# Reading a minibinder's interface with a DUF1311 protein

The starting design is a 92-residue minibinder that rests two helices against a largely helical target, a DUF1311 domain-containing protein from Alphaproteobacteria. All structures and binding effects here are predicted by computation, not measured.

Target: MVECLKARTAQWDQRMTTAYQQALKDAVPLQGEQLRAAQRSWIQYRDANCLYYGLGEGTIARLDAGECMRSMTEARARELEGLGRQ

Starting design: NNDDDEEDSEEVLEKIDILYMKVSLALFYVIILLIAIAEDDGDEEEAEELKKELKELKKAVKKYEKEADESDDYEEKKEILEKLKEAKSKLQ

Backbone model:
């Protein structure tokens, strides 16, 4: 179960990375600087948010942490993809 | 936007960002695994030492990303990129 969530998160991570690269390419210089700053902040936020779930008790905490990582990474990938369209 | 094949400062910075994201993901899962092992086995001393090492590695990776963002020196950014590649390799 956790390995499945980990594998899915890795797929969304790659999709997020691709979208991030495209958004940087499309951005004007000041936007690119802000996008980099936003992505750094988002990584720190995601990891802290999902660690909160992982610090719970038992196997469910690991599943909650894994699902948190998967869902947040998917949402960010889709958000970054939206930047290229607008 | 140089005519040379040489990587410029912005290209190295982008590579650093990508590695930072991948290393951060790998570190997260190692930390969660260690927490689970500590709960199950009760080997608190070894688990605590590994947690400390991973906290320091996470801190270093975050610091490398910040230093790369603040640096104007291409060679300094290249050194940071190599440190991040090493960190990623250690998590394999």
């Amino acid at each position: 179960m956790v390995e499945c969530l980990k594998a899915r998160t890795a797929q969304w991570d790659q999709r997020m990375t691709t979208a991030y690269q495209q958004a940087l390419k499309d951005a004007v210089p000041l936007q690119g600087e802000q996008l980099r700053a936003a992505q750094r902040s988002w990584i720190q936020y995601r990891d802290a948010n999902c660690l909160y779930y992982g610090l719970g008790e038992g196997t469910i905490a690991r599943l909650d942490a894994g699902e948190c990582m998967r869902s947040m990474t998917e949402a960010r990938a889709r958000e970054l993809e939206g930047l290229g369209r607008q | 936007n140089n005519d040379d094949d040489e990587e410029d400062s912005e290209e190295v910075l982008e590579k650093i960002d990508i590695l930072y994201m991948k290393v951060s993901l790998a570190l997260f899962y190692v930390i969660i695994l260690l927490i689970a092992i500590a709960e199950d086995d009760g080997d608190e001393e070894e688990a605590e030492e590994l947690k400390k090492e991973l906290k320091e590695l996470k801190k270093a990776v975050k610091k490398y990303e910040k230093e790369a963002d603040e640096s104007d020196d291409y060679e300094e950014k290249k050194e940071i990129l190599e440190k991040l590649k090493e960190a990623k390799s250690k998590l394999q």

The binder's first helix supplies most contacts, laying Met21, Leu25, Phe28, Tyr29 and Ile32 along the target. Its second helix meets target Arg36, Arg40 and Gln44. Mutations always refer to the binder, and each mutant is built on and compared with the running best, initially this design.

## p.Leu13Lys and p.Ile18Tyr

In the first helix, Leu13 touches target Arg36, and Ile18 touches target Thr17 and Gln21. How do lysine and tyrosine fare?

They are expected to hurt. Lys13 puts positive charge beside the arginine, a plausible source of repulsion, while Tyr18 keeps only the threonine contact.

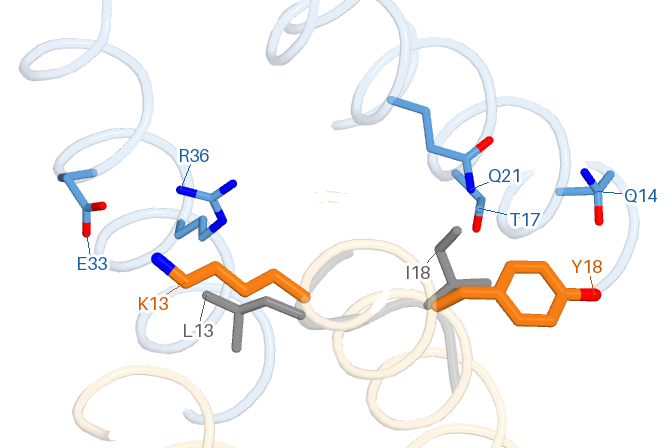
p.Leu13Lys and p.Ile18Tyr near target Thr17, Gln21 and Arg36, with old side chains gray, new ones orange and target residues blue. The close-ups each come from a single predicted structure, whose polar contacts are dashed; the text counts only contacts that most of the models share.

## p.Ser24Met and p.Glu39Leu

Binder Ser24 grazes target Ile43, Arg46 and Asp47, while Glu39 skims the target's Gly56–Gly58 loop. What do greasier side chains bring?

No real change is predicted. Met24 settles against target Ile43, but Leu39 finds no lasting partner.

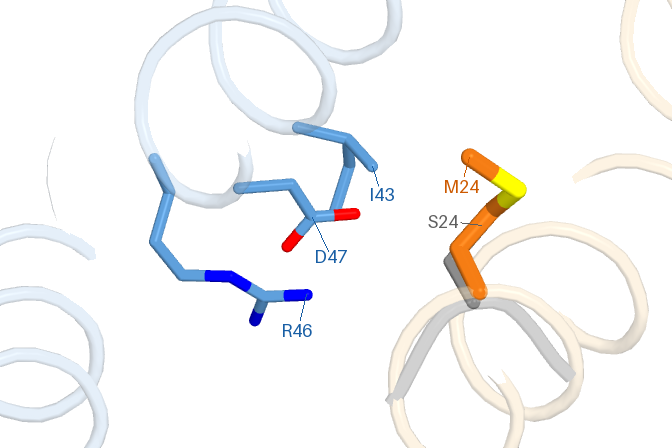
p.Ser24Met with target Ile43, Arg46 and Asp47.

## p.Tyr20Asn and p.Leu25Tyr

Binder Tyr20 lies on target Ile43, and Leu25 on target Thr9 and Asp13. What if one ring goes and another arrives?

The calculation disfavors this mutant. Asn20 loses its hold, and Tyr25 shifts to target Ala10. Either may cost nonpolar packing.

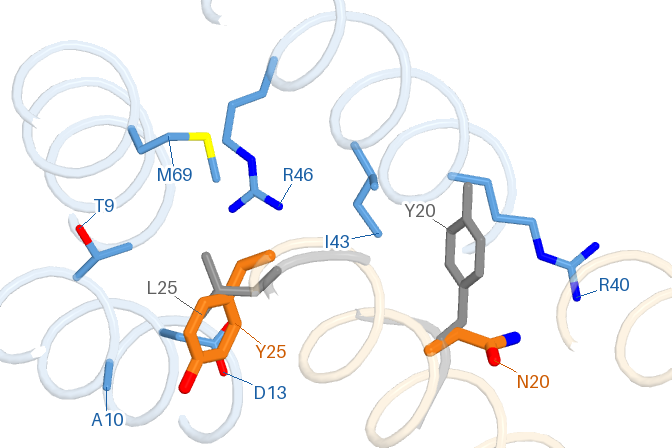
p.Tyr20Asn and p.Leu25Tyr with target Thr9, Ala10, Asp13 and Ile43.

## p.Tyr29Phe and p.Lys62Asp

Binder Tyr29 touches target Lys6 and Met69 and hydrogen-bonds to Thr9. Second-helix Lys62 hydrogen-bonds to target Gln44. What follows from dropping a hydroxyl and reversing a charge?

The pair is predicted to stabilize the complex greatly and becomes the running best. Phe29 nestles among target Val2, Lys6, Thr9, Gly66 and Met69, a site that may prefer a wholly nonpolar ring. Asp62 still touches target Gln44, and binder Glu39 gains a salt bridge to target Arg62. Neither mutation can claim the credit alone.

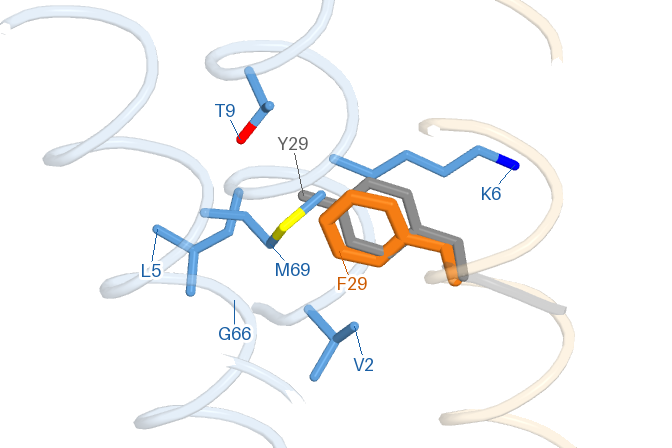
p.Tyr29Phe among target Val2, Lys6, Thr9, Gly66 and Met69.

## p.Gly42Glu and p.Asp69Gln

Binder Gly42 sits in a loop without steady target contact. Second-helix Asp69 forms salt bridges with target Arg36 and Arg40. What happens when one gains a charge and the other loses it?

This is expected to hurt. Glu42 remains unengaged, and Gln69 hydrogen-bonds to target Arg40, probably a weaker tie than paired charges.

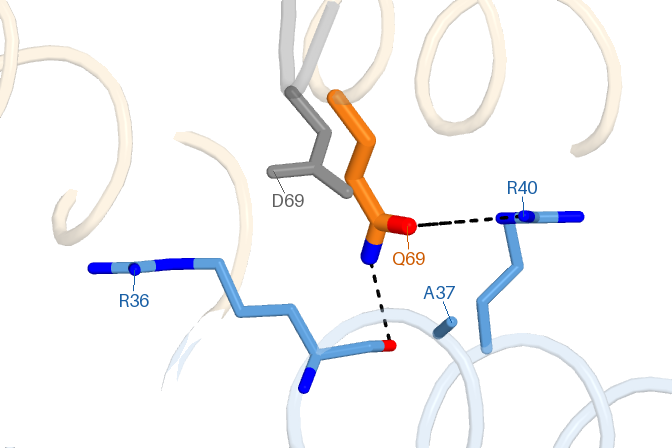
p.Asp69Gln with target Arg36 and Arg40.

## p.Ile18Pro and p.Asp69Gln

Binder Ile18 touches target Thr17 and Gln21, and Asp69 bridges the arginines. How does glutamine fare alongside a helical proline?

The prediction hardly moves. Pro18 keeps the threonine contact, and Gln69 hydrogen-bonds to target Arg40 and the backbone of Arg36. That may compensate, though proline's usual cost to a helix makes the result hard to explain.

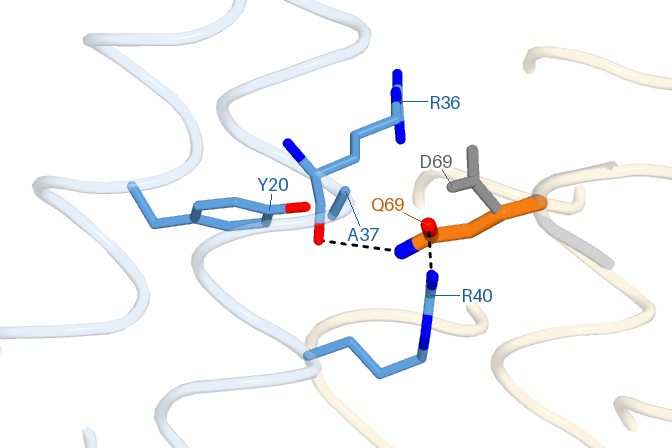
p.Asp69Gln with target Tyr20, Arg36 and Arg40.

## p.Asp62Gln and p.Glu65Lys

In the second helix, Asp62 touches target Gln44, and Glu65 forms a salt bridge with target Arg40. What comes of replacing both acids?

The calculation favors this mutant, making it the running best. Gln62 stays on the glutamine, and Lys65 lies along target Arg40 despite the like charge of nearby Arg36. Binder Glu14 and Asp17 gain hydrogen bonds to target Gln21, but other contacts vanish, leaving the gain without a clear explanation.

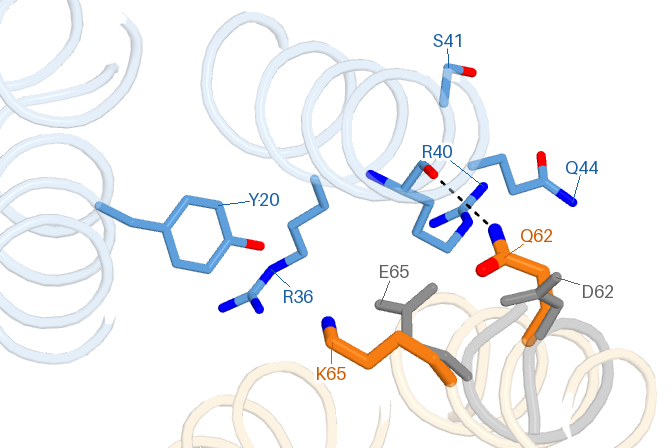
p.Asp62Gln and p.Glu65Lys with target Arg36, Arg40 and Gln44.

## p.Glu14Arg and p.Tyr20Trp

Binder Glu14 has a backbone hydrogen bond with target Gln21, and Tyr20 covers target Ile43. Do larger side chains matter?

They are expected neither to help nor to hurt. Arg14 preserves the bond. Trp20 also reaches target Gln39 and Arg40, but binder Met21 loses touch with Gln39, perhaps offsetting this.

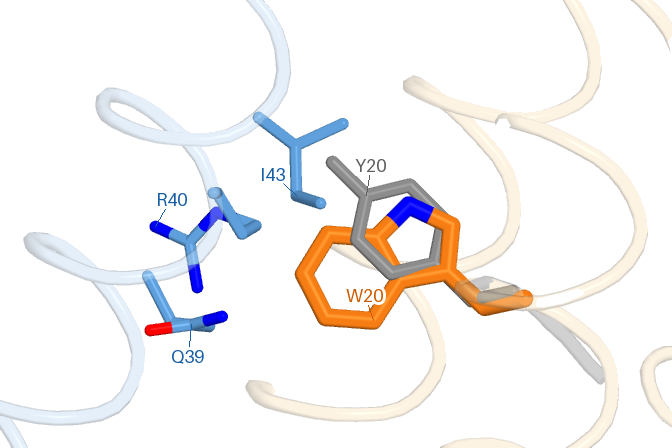
p.Tyr20Trp with target Gln39, Arg40 and Ile43.

## p.Phe29Trp and p.Ile35Tyr

Binder Phe29 occupies the site between target Val2 and Met69, while Ile35 only brushes target Leu51, Gly54, Leu55 and Arg62. What does more aromatic bulk do?

Predicted stability stays about level. Tyr35 rests on both leucines, but Trp29 loses target Val2 and Thr9, so gains and losses may cancel.

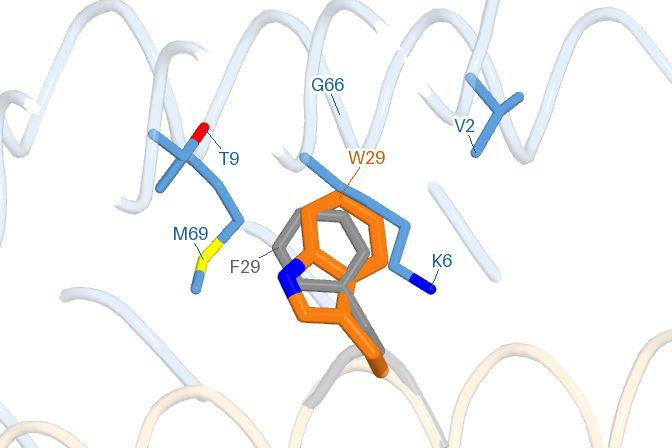
p.Phe29Trp with target Val2, Lys6, Thr9, Gly66 and Met69.

## p.Lys55Met and p.Asp69Gln

Second-helix Lys55 has no steady target partner, whereas Asp69 pairs with target Arg36 and Arg40. How does removing both charges play out?

It is predicted to destabilize the complex severely. Met55 reaches target Leu51, but Gln69 gives up the salt bridges, and hydrogen bonds to target Gln21 disappear. The new nonpolar contact seems poor compensation.

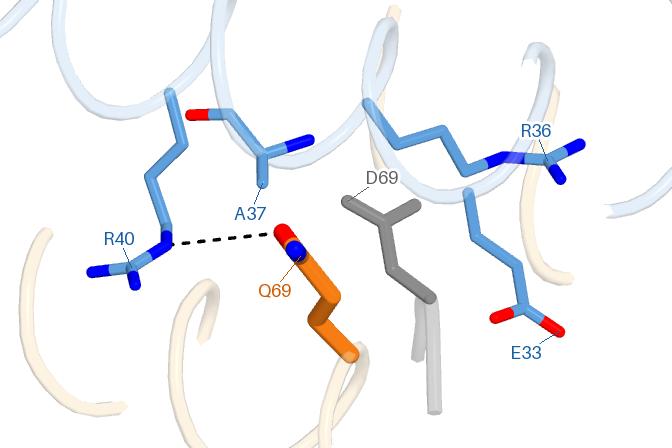
p.Asp69Gln with target Glu33, Arg36 and Arg40.

## p.Glu14Asp and p.Ala38Ile

Binder Glu14 meets target Gln21, while Ala38, late in the first helix, has no regular partner. What of a shorter acid and a bulkier hydrophobe?

The calculation is indifferent. Asp14 retains the backbone hydrogen bond and Ile38 stays unengaged, suggesting that neither side chain matters much.

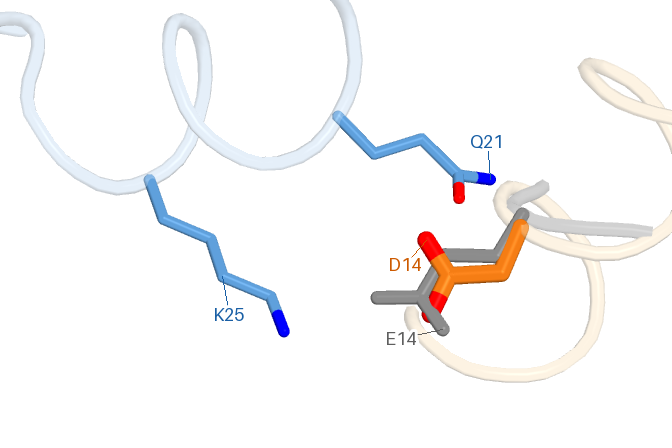
p.Glu14Asp with target Gln21 and Lys25.

## p.Asp5Glu and p.Gln62Asp

Binder Asp5 lies in a loop without lasting target contact, and Gln62 touches target Gln44. What happens when aspartate returns to 62 and Asp5 lengthens?

Little difference is expected. Glu5 stays free, and Asp62 keeps the contact. This hints that the earlier gain owed more to Lys65 than to Gln62.

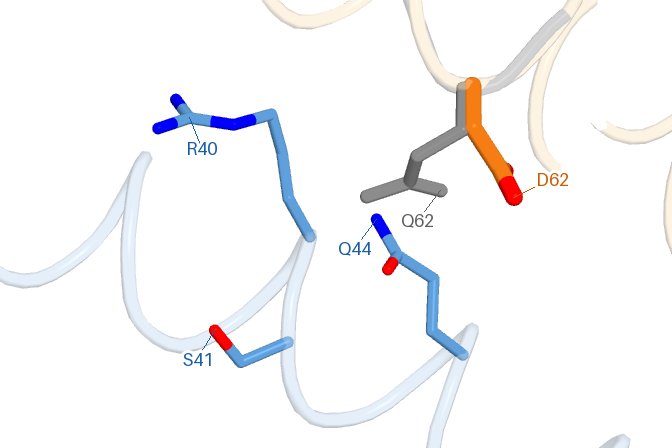
p.Gln62Asp with target Arg40, Ser41 and Gln44.

## p.Leu13Lys and p.Asp69Gln

Binder Leu13 and Asp69 both touch target Arg36, the aspartate also bridging to Arg40. How do these mutations behave together?

They are strongly disfavored by the calculation. Lys13 crowds target Arg36 with like charge, and Gln69 only skims Arg40. Adding a positive charge while removing a negative one probably suits this basic patch poorly.

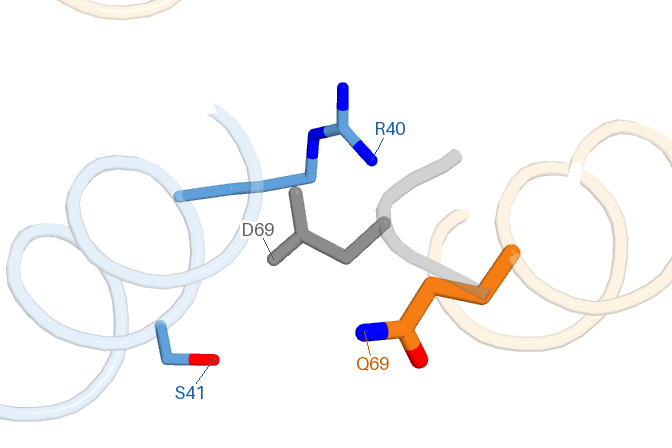
p.Asp69Gln near target Arg40 and Ser41, with the old binder laid onto the new pose.

## p.Glu14Met and p.Phe28Ile

Binder Glu14 meets target Gln21, and Phe28 spans target Asp47, Cys50, Leu51, Ala65 and Met69. What do two aliphatic replacements do?

The predicted complex is about as stable as before. Met14 keeps the backbone hydrogen bond, while Ile28 holds only target Asp47 and Met69. The contacts do not explain why this costs so little.

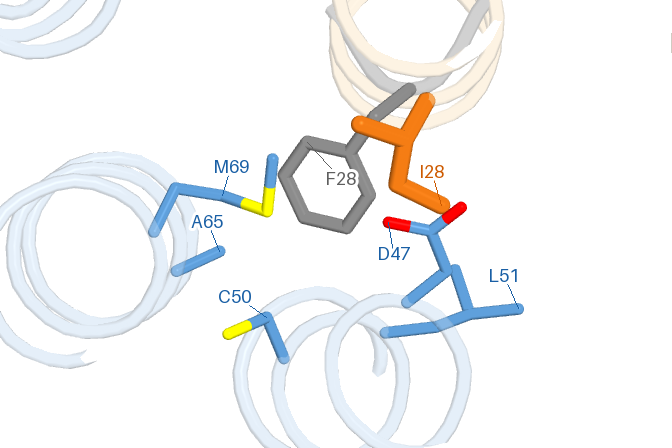
p.Phe28Ile with target Asp47, Cys50, Leu51, Ala65 and Met69.

## p.Ser24Pro and p.Glu39Asp

Binder Ser24 sits mid-helix, grazing target Ile43, Arg46 and Asp47. Glu39 binds target Arg62 and the backbone of Gly58. How are proline and a shorter acid received?

They are expected to hurt badly. Pro24 touches target Ile43, and Asp39 keeps only its salt bridge. Proline, lacking a backbone NH, may distort the helix at the center of the interface.

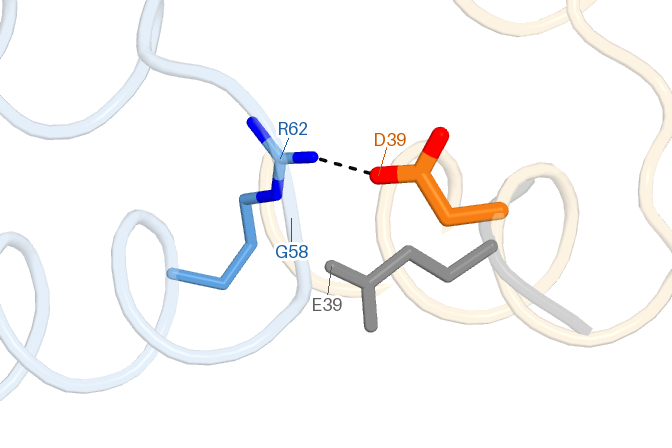
p.Glu39Asp near target Gly58 and Arg62, with the old binder laid onto the new pose.

## p.Glu14Val and p.Lys66Glu

Binder Glu14 meets target Gln21, and second-helix Lys66 lies against target Arg40. What do a branched residue and a charge reversal yield?

The mutant is predicted to destabilize the complex sharply, although Glu66 forms a salt bridge with that arginine. Val14 loses the backbone hydrogen bond, and binder Lys58 parts from target Asp47. Valine's poor fit to helices may contribute.

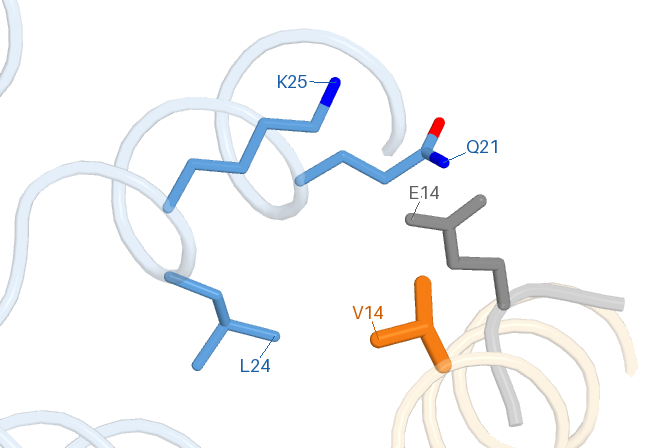
p.Glu14Val with target Gln21, Leu24 and Lys25.

## p.Phe28Ile and p.Lys65Leu

Binder Phe28 spans the patch around target Cys50, and Lys65 lies along target Arg40, near Arg36. What if both become branched hydrophobes?

The calculation disfavors this heavily. Ile28 touches target Asp47, Leu51 and Met69, and Leu65 stays on Arg40. Since Ile28 was tolerated earlier, suspicion falls on leucine, which may suit these charged surroundings poorly.

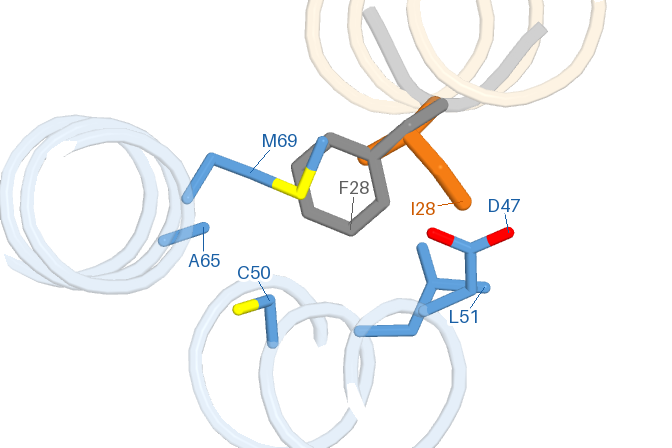
p.Phe28Ile with target Asp47, Cys50, Leu51, Ala65 and Met69.

## p.Asp17Val and p.Lys65Trp

Binder Asp17 touches target Tyr20 and hydrogen-bonds to Gln21, while Lys65 flanks target Arg40. How do nonpolar replacements fare here?

They are expected to hurt greatly. Val17 touches target Tyr20 and Arg36 but loses the hydrogen bond, and Trp65 covers target Gln39 and Arg40. This region probably prefers polar partners.

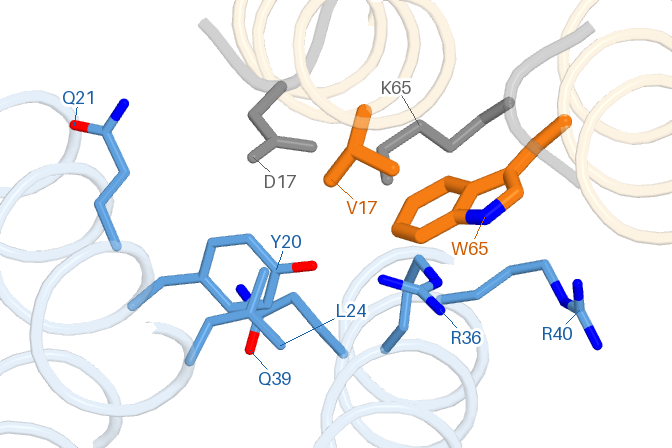
p.Asp17Val and p.Lys65Trp with target Tyr20, Gln21, Arg36, Gln39 and Arg40.

## What this target wants

The overall best design carries p.Tyr29Phe, p.Lys62Gln and p.Glu65Lys. It is predicted to bind far better than the start, with a confidently modelled interface.

Final design: NNDDDEEDSEEVLEKIDILYMKVSLALFFVIILLIAIAEDDGDEEEAEELKKELKELKKAVQKYKKEADESDDYEEKKEILEKLKEAKSKLQ

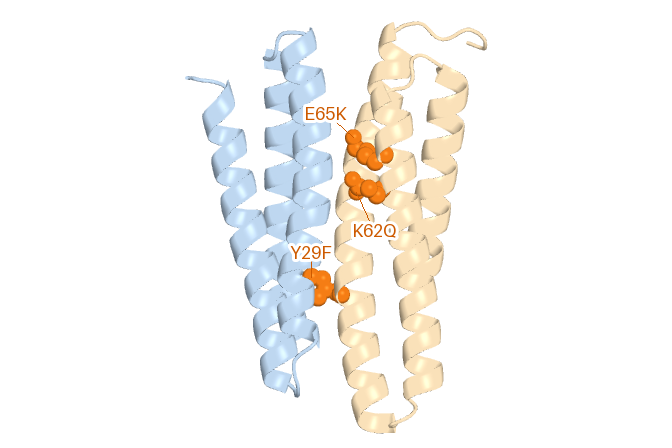
The final complex, target pale blue and binder pale orange, with side chains that differ from the start as orange spheres.

The predictions favor a nonpolar stripe on the binder's first helix: Met21, Leu25, Phe28, Phe29 and Ile32, with both rings against target Met69 and an aromatic at 20 over target Ile43. Around it they favor polar partners: Asp17 for target Gln21, Glu39 for target Arg62, Lys58 for target Asp47, and glutamine or aspartate at 62 for target Gln44.

At target Arg36 and Arg40, they favor binder Leu13 and an acid at 69, yet lysines at 65 and 66, so charge matching alone is an unreliable guide. Because the mutations came in pairs, the cautions are inferences: avoid lysine at 13, valine at 14 or 17, proline at 24, hydrophobes at 65 and, in most settings, losing the charge at 69.